# Fitting an antibody to membrane-anchored ubiquitin-fold protein 2

The site on Arabidopsis thaliana membrane-anchored ubiquitin-fold protein 2 posed a mixed chemical problem. Leucine, phenylalanine and proline formed a nonpolar stretch, flanked by threonines and charged side chains. An antibody Fv had to cover that stretch without leaving the polar groups buried and unpaired.

Target: MAEVKDQLEIKFRLNDGSDIGPKLFPDATTVATLKETVVAQWPRDKENGPKTVKDVKLISAGRILENNKTVGDCRSPVGNFSGAVTTMHVIIQHQVTEKEKKKKKPKGDLKQNKCVCLCFGARC

Starting Fv: VH: QVQLVQSGAEVKKPGASVKVSCKASGYTFTIHFLHWVRQAPGQGLEWMGYINPDNGGTKYNEKFKGKATMTSDTSASTAYMELSSLRSDDTAVYYCARGHIIGSMSLDYWGQGTTVTVSS VL: DIVMTQSPSTLSASVGDRVTITCKASQSIRNYLAWYQQKPGKAPKLLISDASKLASGVPSRFSGSGSGTEFTLTISSLQPDDFATYFCQQSYSFPFTFGQGTKLEIK

Folding the sequences together gives this model.
């Protein structure tokens, strides 16, 4: 019988199906720190990586994780076994700069997307 | 570059307490855990615990619960460890060490160590 | 607690030798193992993380291998600067634990 785990093994699934990790994170680790890890460990051979934490969203069990929550807060209530790996899905949303806004034509269309949870793929 | 500078050596009598500091520089203080490791004279290394400076969360080796108290001051980029009710077998070198960004918890940078001597 | 057992406790070798130090875990720690070098009067220095990843600035004559319960640190051609004590450390389960150390003496 395994003791109570105080760490969670997490892999970060990118939208191209590749992974960063897996790595063990203590329960006290914040989601902001997880996002820093994604920024720092972004594969060198991939373009358009995040520049800052603000560019990164993490999704676990269908929920967008808040920066001030911890790994312990994200733990499944059913409990985790030794060797279980939690997958967190990574969405990169680059911040719009004022130069990019100026280049865009004025839009006649009013409609924004219905819901942020309609991110790419079925995982939202 | 990354640097951890610890407070100076301490000589204490049994029953006293001591607070060791560890000032970090060269990186963003809140994104790395700081660990404390002790080494008694002529002995190996013993992990005491860590603190997450981002939220104050701690984890202690059970052996040191009630003996050690770990805190941090993010505005000063400094971690602290207080040892209470000192006994002669608390004589050791105490290191702070930075955990890698990721949870493998390899300790990539170490302070110079603080010698605490407890003598009657 | 996961017990980390190093062998040998003391090793004597000559400059140019290939040296191997073994670390055994009391249960599987997968690849969550680090190696450190400590010279007398100095803080430990990280050599290897994740069983086999060489830390920044560490000479390539150092290498690590293994997974599960058995791990090795190899120095391919021993240099005078390698006289030190070596420790393995697991970070798979709390409390994190170190091996008892291997003292490498250069003849």

All structures and outcomes here were computed rather than measured, so every binding effect is a prediction. Numbering runs sequentially along each chain, not by an antibody scheme. Each design was made from, and compared with, the best one so far, called the baseline.

## The aromatic rings around target L24 and P26

The first design combined heavy-chain S to Y at position 104 with light-chain Y to R at position 32. Owing to these swaps, the predicted complex weakened greatly. Light-chain Y32 had hydrogen-bonded to target E9 and packed against E9 and L24, while heavy-chain S104 had only grazed L24. No reliable pose emerged, so neither swap could be singled out.

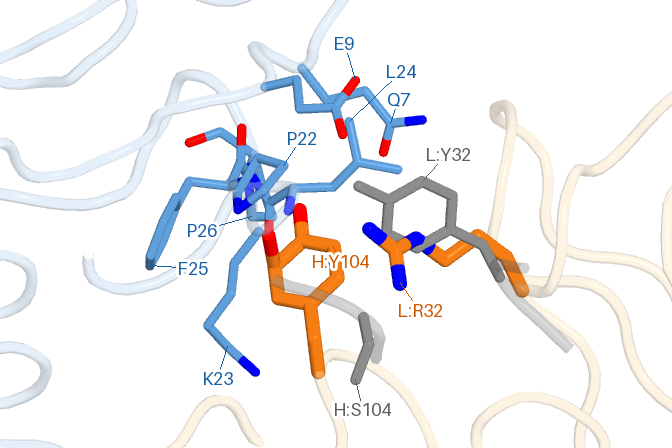
Light-chain Y to R at position 32 and heavy-chain S to Y at position 104 near target E9 and L24, with old side chains gray, new ones orange and target residues blue. Here and below, any dashes link polar atoms that lie close in one sampled model; the discussion ignores those that don't recur across predictions.

Heavy-chain F to K at position 33, with K to Y at position 59, was predicted to be a strongly affinity-reducing change. F33 had rested on target P26, A28 and T29, and K59 had formed a salt bridge with target D6. The new pose was uncertain, but putting a charge on a packing surface and removing an ion pair were both plausible costs.

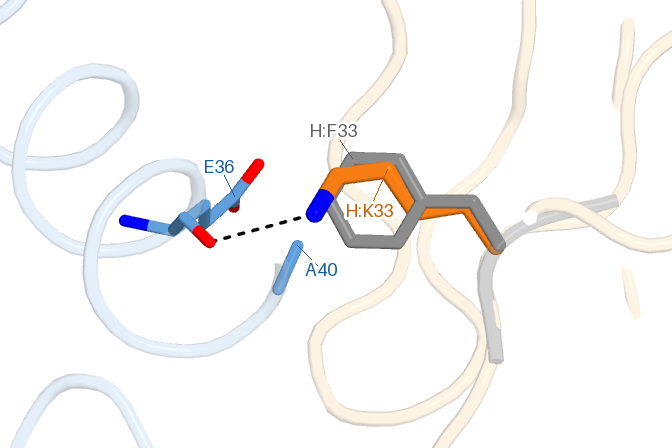
Heavy-chain F to K at position 33 near target E36 and A40, with the old binder laid onto the new pose.

With heavy-chain Y to M at position 50 and N to Y at position 55, modelled binding was sharply diminished. The Y50 ring had lain against target P26, and N55 had hydrogen-bonded to the backbone of target A28. Either loss might have mattered, but the replacements could not be placed with confidence.

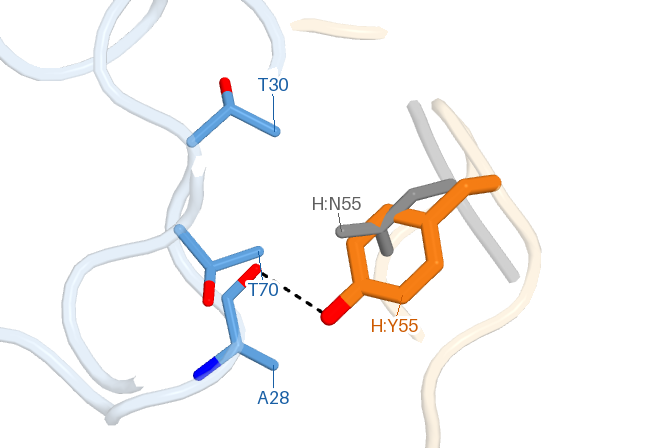
Heavy-chain N to Y at position 55 near target A28, T30 and T70.

Given heavy-chain F to I at position 33 alone, predicted binding dropped steeply. The packing of F33 on target P26, A28 and T29 gave way to an unreliable pose. Isoleucine is also nonpolar, so this surface probably needed the breadth of a flat ring as well as hydrophobicity.

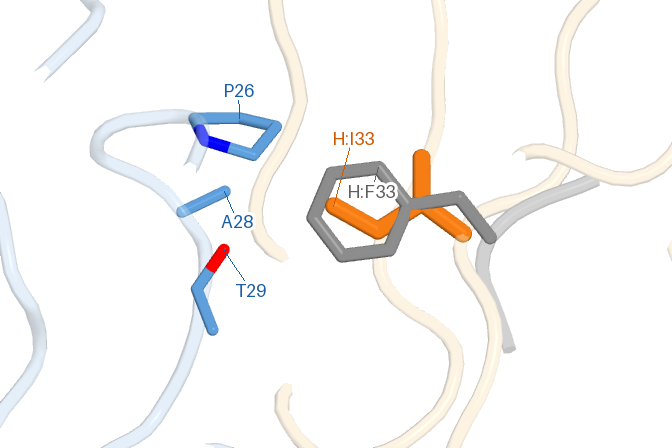
Heavy-chain F to I at position 33 near target P26, A28 and T29.

## The target's threonines and the interface rim

Per the model, heavy-chain I to L at position 31, with N to Y at position 52, probably enhanced recognition greatly. L31 packed on target E36 as isoleucine had. N52 had offered a hydrogen bond to the backbone of target A28, whereas Y52 lay across A28, T29 and T30, hydrogen-bonding to the T30 backbone and the T30 and T33 side chains. A ring bearing a hydroxyl suits threonines, which have both methyl and hydroxyl groups, though this design did not isolate its effect. Both swaps entered the baseline.

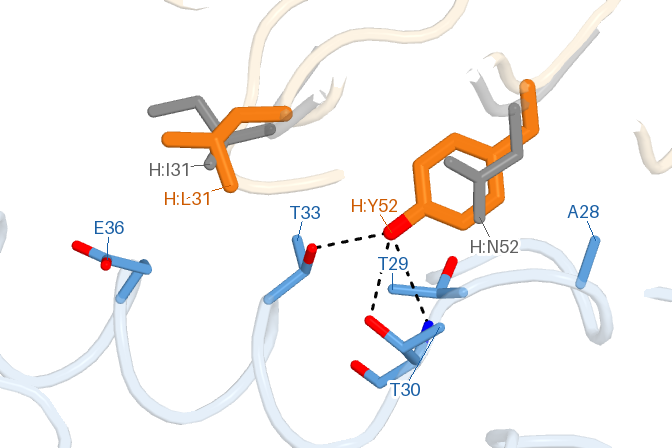
Heavy-chain N to Y at position 52 and I to L at position 31 near target A28, T29, T30, T33 and E36.

After light-chain Q to I at position 27, the modelled complex stayed about as stable as before. Neither residue held a steady target contact. New contacts elsewhere, including heavy-chain I101 against target E36, brought no clear benefit, and the swap was left behind.

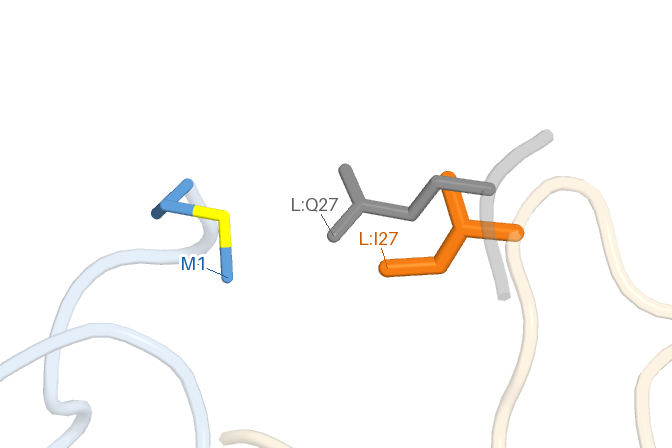
Light-chain Q to I at position 27 near target M1.

## Heavy-chain CDR3 and its neighboring loops

Heavy-chain G to L at position 103, with S to A at position 106, was an affinity-enhancing change in the prediction, and both swaps were kept. G103 had brushed target L24 and F25, but neither new residue touched the target steadily. Elsewhere, heavy-chain I101 gained packing on target F25, the heavy-chain I102 backbone hydrogen-bonded to target K23, and light-chain K53 no longer sat near that like charge. The benefit may have come from a reshaped loop.

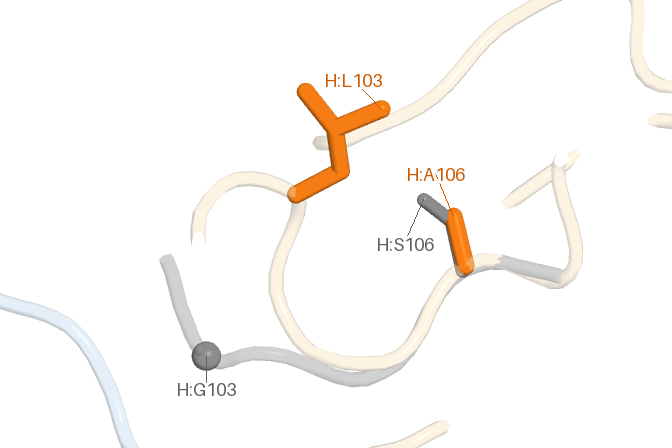
Heavy-chain G to L at position 103 and S to A at position 106, with the old binder laid onto the new pose and no target residue close enough to draw.

With heavy-chain I to V at position 101, predicted binding was preserved. Valine, one carbon smaller, still reached target F25 and T33. Heavy-chain I102 gained packing on target T37 and A40, while light-chain hydrogen bonds to target E9 and Q7 disappeared. The baseline stood.

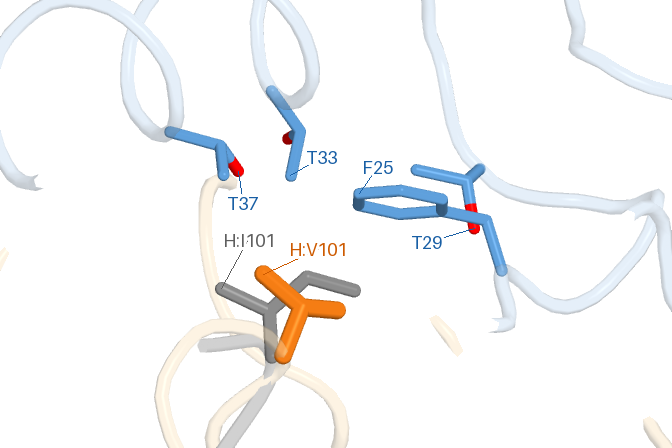
Heavy-chain I to V at position 101 near target F25, T29, T33 and T37.

Given heavy-chain G to A at position 57, computed binding rose slightly, and the swap was carried forward. Glycine had made no lasting contact, and alanine only skimmed target A28. So faint a touch explained little, although alanine may have stiffened the loop.

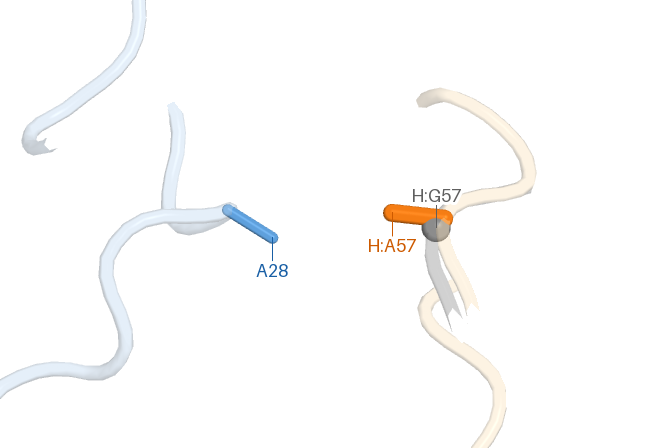
Heavy-chain G to A at position 57 near target A28.

Per the model, heavy-chain H to D at position 100, with I to V at position 101, probably left recognition intact. Position 100 did not engage the target in either form. V101 kept target F25 but lost T33, while heavy-chain S104 gained a hydrogen bond to target K23. The pair was not adopted.

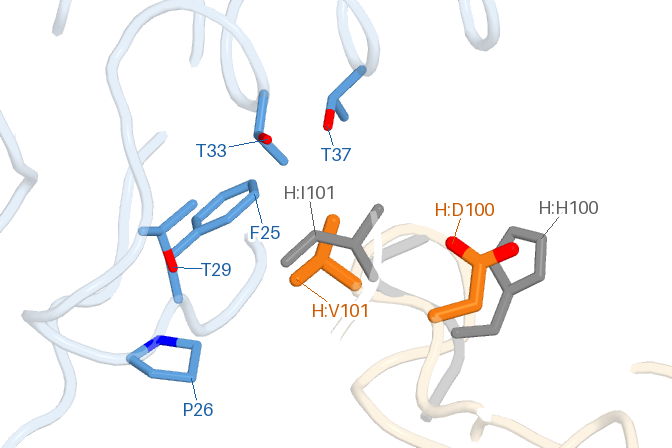
Heavy-chain H to D at position 100 and I to V at position 101 near target F25, P26 and T33.

With heavy-chain I to V at position 101 and light-chain K to S at position 53, the predicted complex held much as before. Valine retained the packing on target F25 and T33. Light-chain position 53 had no steady contact before or after, so there was apparently little repulsion to relieve. The baseline was unchanged.

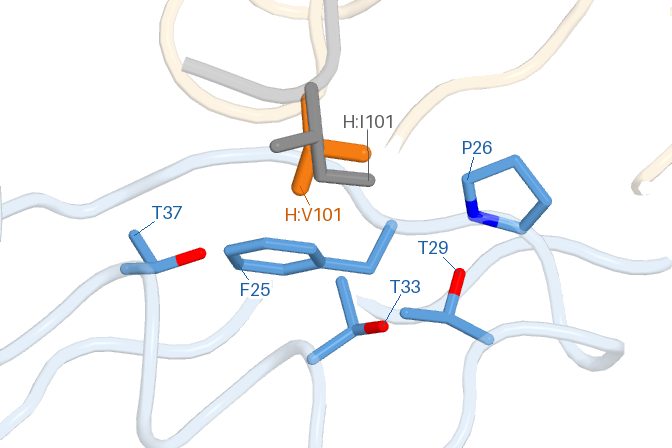
Heavy-chain I to V at position 101 beside target F25, T33 and T37.

Heavy-chain L to I at position 34, with I to V at position 101, was predicted to be slightly affinity-enhancing, and both swaps joined the baseline. Position 34 stayed out of steady contact, and V101 kept target F25 and T33. Heavy-chain I102 gained packing on target T37 and light-chain Y32 on target E9, although light-chain K53 again approached target K23. Valine alone had been neutral earlier, which hinted at an indirect contribution from I34.

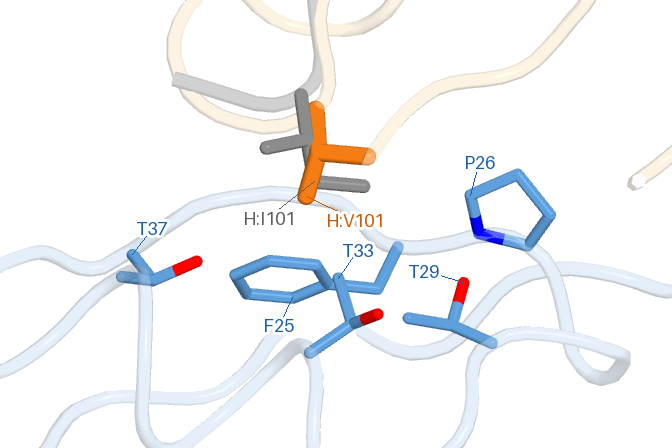
Heavy-chain I to V at position 101 among target F25, P26, T29, T33 and T37.

## The partners of target E9 and the central surface

With heavy-chain F to Y at position 33 and light-chain R to H at position 30, modelled binding was slightly diminished. Y33 stayed on target P26 but exchanged packing on T29 for hydrogen bonds to it. H30 touched target G83 and replaced arginine's salt bridge to E9 with a hydrogen bond. Histidine is mostly uncharged, so weaker attraction was one possible cost, though the swaps were not separated. Neither was kept.

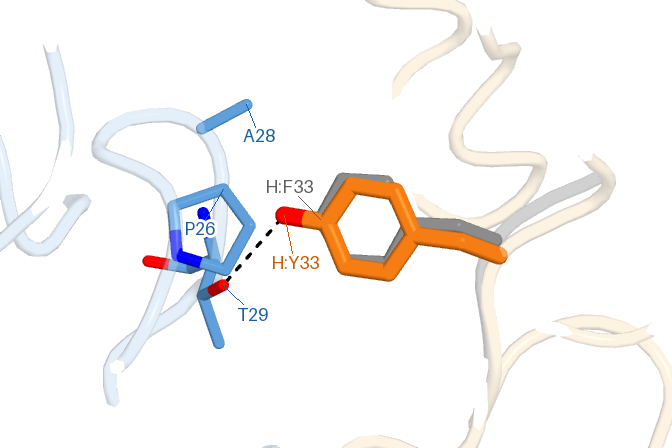
Heavy-chain F to Y at position 33 near target P26, A28 and T29.

Given light-chain R to K at position 30 and Y to E at position 32, predicted binding dropped far below the baseline. K30 maintained the salt bridge to target E9. E32 still packed on target L24 but lost tyrosine's hydrogen bond and packing with E9. Placing a carboxylate near another was the likelier penalty, although heavy-chain contacts shifted too.

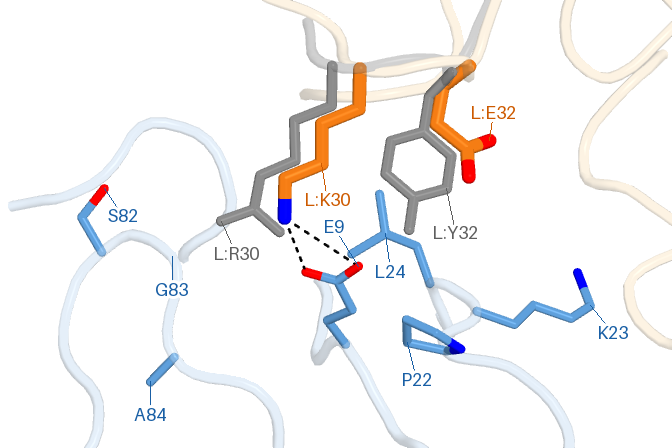
Light-chain R to K at position 30 and Y to E at position 32 near target E9, L24 and G83.

Per the model, heavy-chain S to T at position 104, with light-chain Y to N at position 32, probably impaired recognition. T104 packed on target L24, which serine had scarcely reached, but the short N32 lost target E9 and only brushed L24. Polarity alone seemed a poor substitute for tyrosine's reach, and the baseline remained.

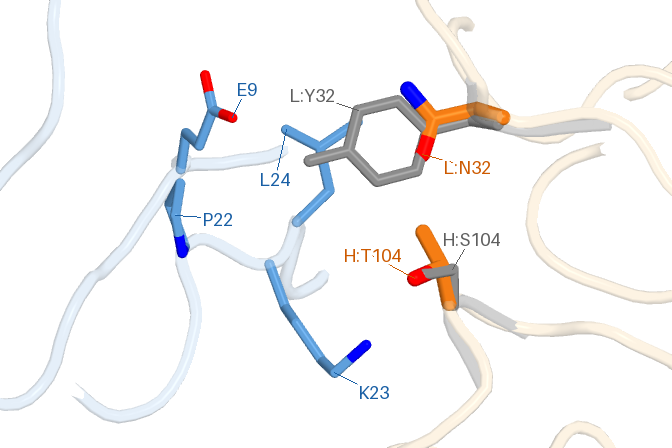
Light-chain Y to N at position 32 and heavy-chain S to T at position 104 near target E9, K23 and L24.

## The heavy-chain contacts from target A28 to E36

After heavy-chain Y to N at position 52, a return to the starting residue, the predicted complex stayed about as strong. Tyrosine's network with the target threonines gave way to the original hydrogen bond to the A28 backbone, and heavy-chain F33 regained packing on A28. Y52 remained in the baseline, but it appeared dispensable here, so the earlier large gain could not simply be credited to it.

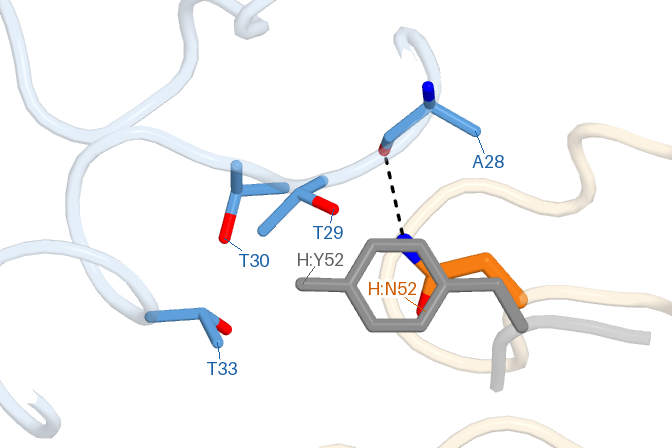
Heavy-chain Y to N at position 52 near target A28, T29, T30 and T33.

Heavy-chain L to K at position 31 was computed to be affinity-neutral and was not retained. Lysine packed on target E36 as leucine had and added a salt bridge. The cost of stripping water from both charges may have cancelled their attraction.

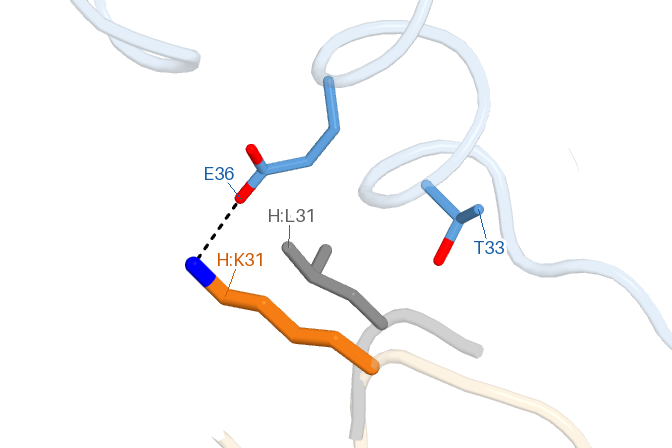
Heavy-chain L to K at position 31 near target T33 and E36.

With heavy-chain T to S at position 30 and L to N at position 31, predicted binding was slightly diminished. S30 lost threonine's faint touch on target T33, and N31 traded packing on target E36 for a hydrogen bond. Packing on target T29, T30 and T33 also loosened elsewhere. Reduced nonpolar contact may have outweighed the new bond, and both swaps were set aside.

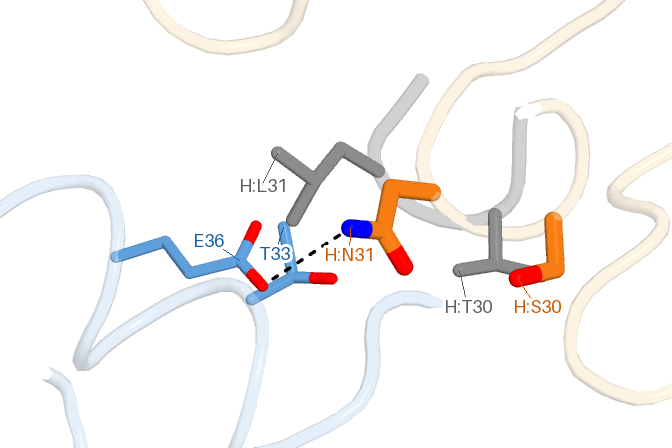
Heavy-chain T to S at position 30 and L to N at position 31 near target T33 and E36.

## The whole interface

The best design carried heavy-chain swaps only: I to L at position 31, L to I at 34, N to Y at 52, G to A at 57, I to V at 101, G to L at 103 and S to A at 106. It was predicted to bind far better than the start, with a confidently modelled interface.

Final Fv: VH: QVQLVQSGAEVKKPGASVKVSCKASGYTFTLHFIHWVRQAPGQGLEWMGYIYPDNGATKYNEKFKGKATMTSDTSASTAYMELSSLRSDDTAVYYCARGHVILSMALDYWGQGTTVTVSS VL: DIVMTQSPSTLSASVGDRVTITCKASQSIRNYLAWYQQKPGKAPKLLISDASKLASGVPSRFSGSGSGTEFTLTISSLQPDDFATYFCQQSYSFPFTFGQGTKLEIK

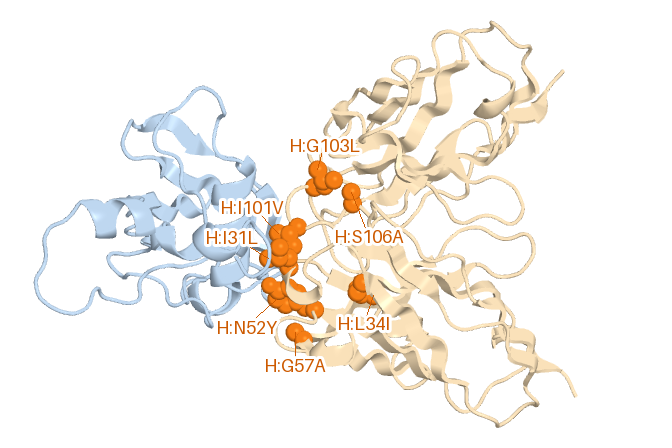
The whole final complex, with the target pale blue, the binder pale orange and side chains that differ from the start as orange spheres.

The predictions favored an aromatic center: heavy-chain F33 on target P26 and T29, and light-chain Y32 spanning target L24 and E9. Around it, the best design kept complementary charges, with light-chain R30 facing target E9, light-chain D50 facing K23 and heavy-chain K59 facing D6. It also retained heavy-chain Y50 and N55, whose joint replacement fared badly.

At heavy-chain position 31, the predictions favored a side chain able to pack on target E36, whether leucine or lysine. Heavy-chain position 101 accepted isoleucine or valine against target F25, and position 52 accepted tyrosine or asparagine in the final setting. Further predicted gains came with nonpolar swaps at loop positions that hardly met the target.

The models argued against removing the ring at heavy-chain position 33 and, on the evidence of paired swaps, against charged or short residues at light-chain position 32. They also gave little reason to trade existing packing for an extra hydrogen bond.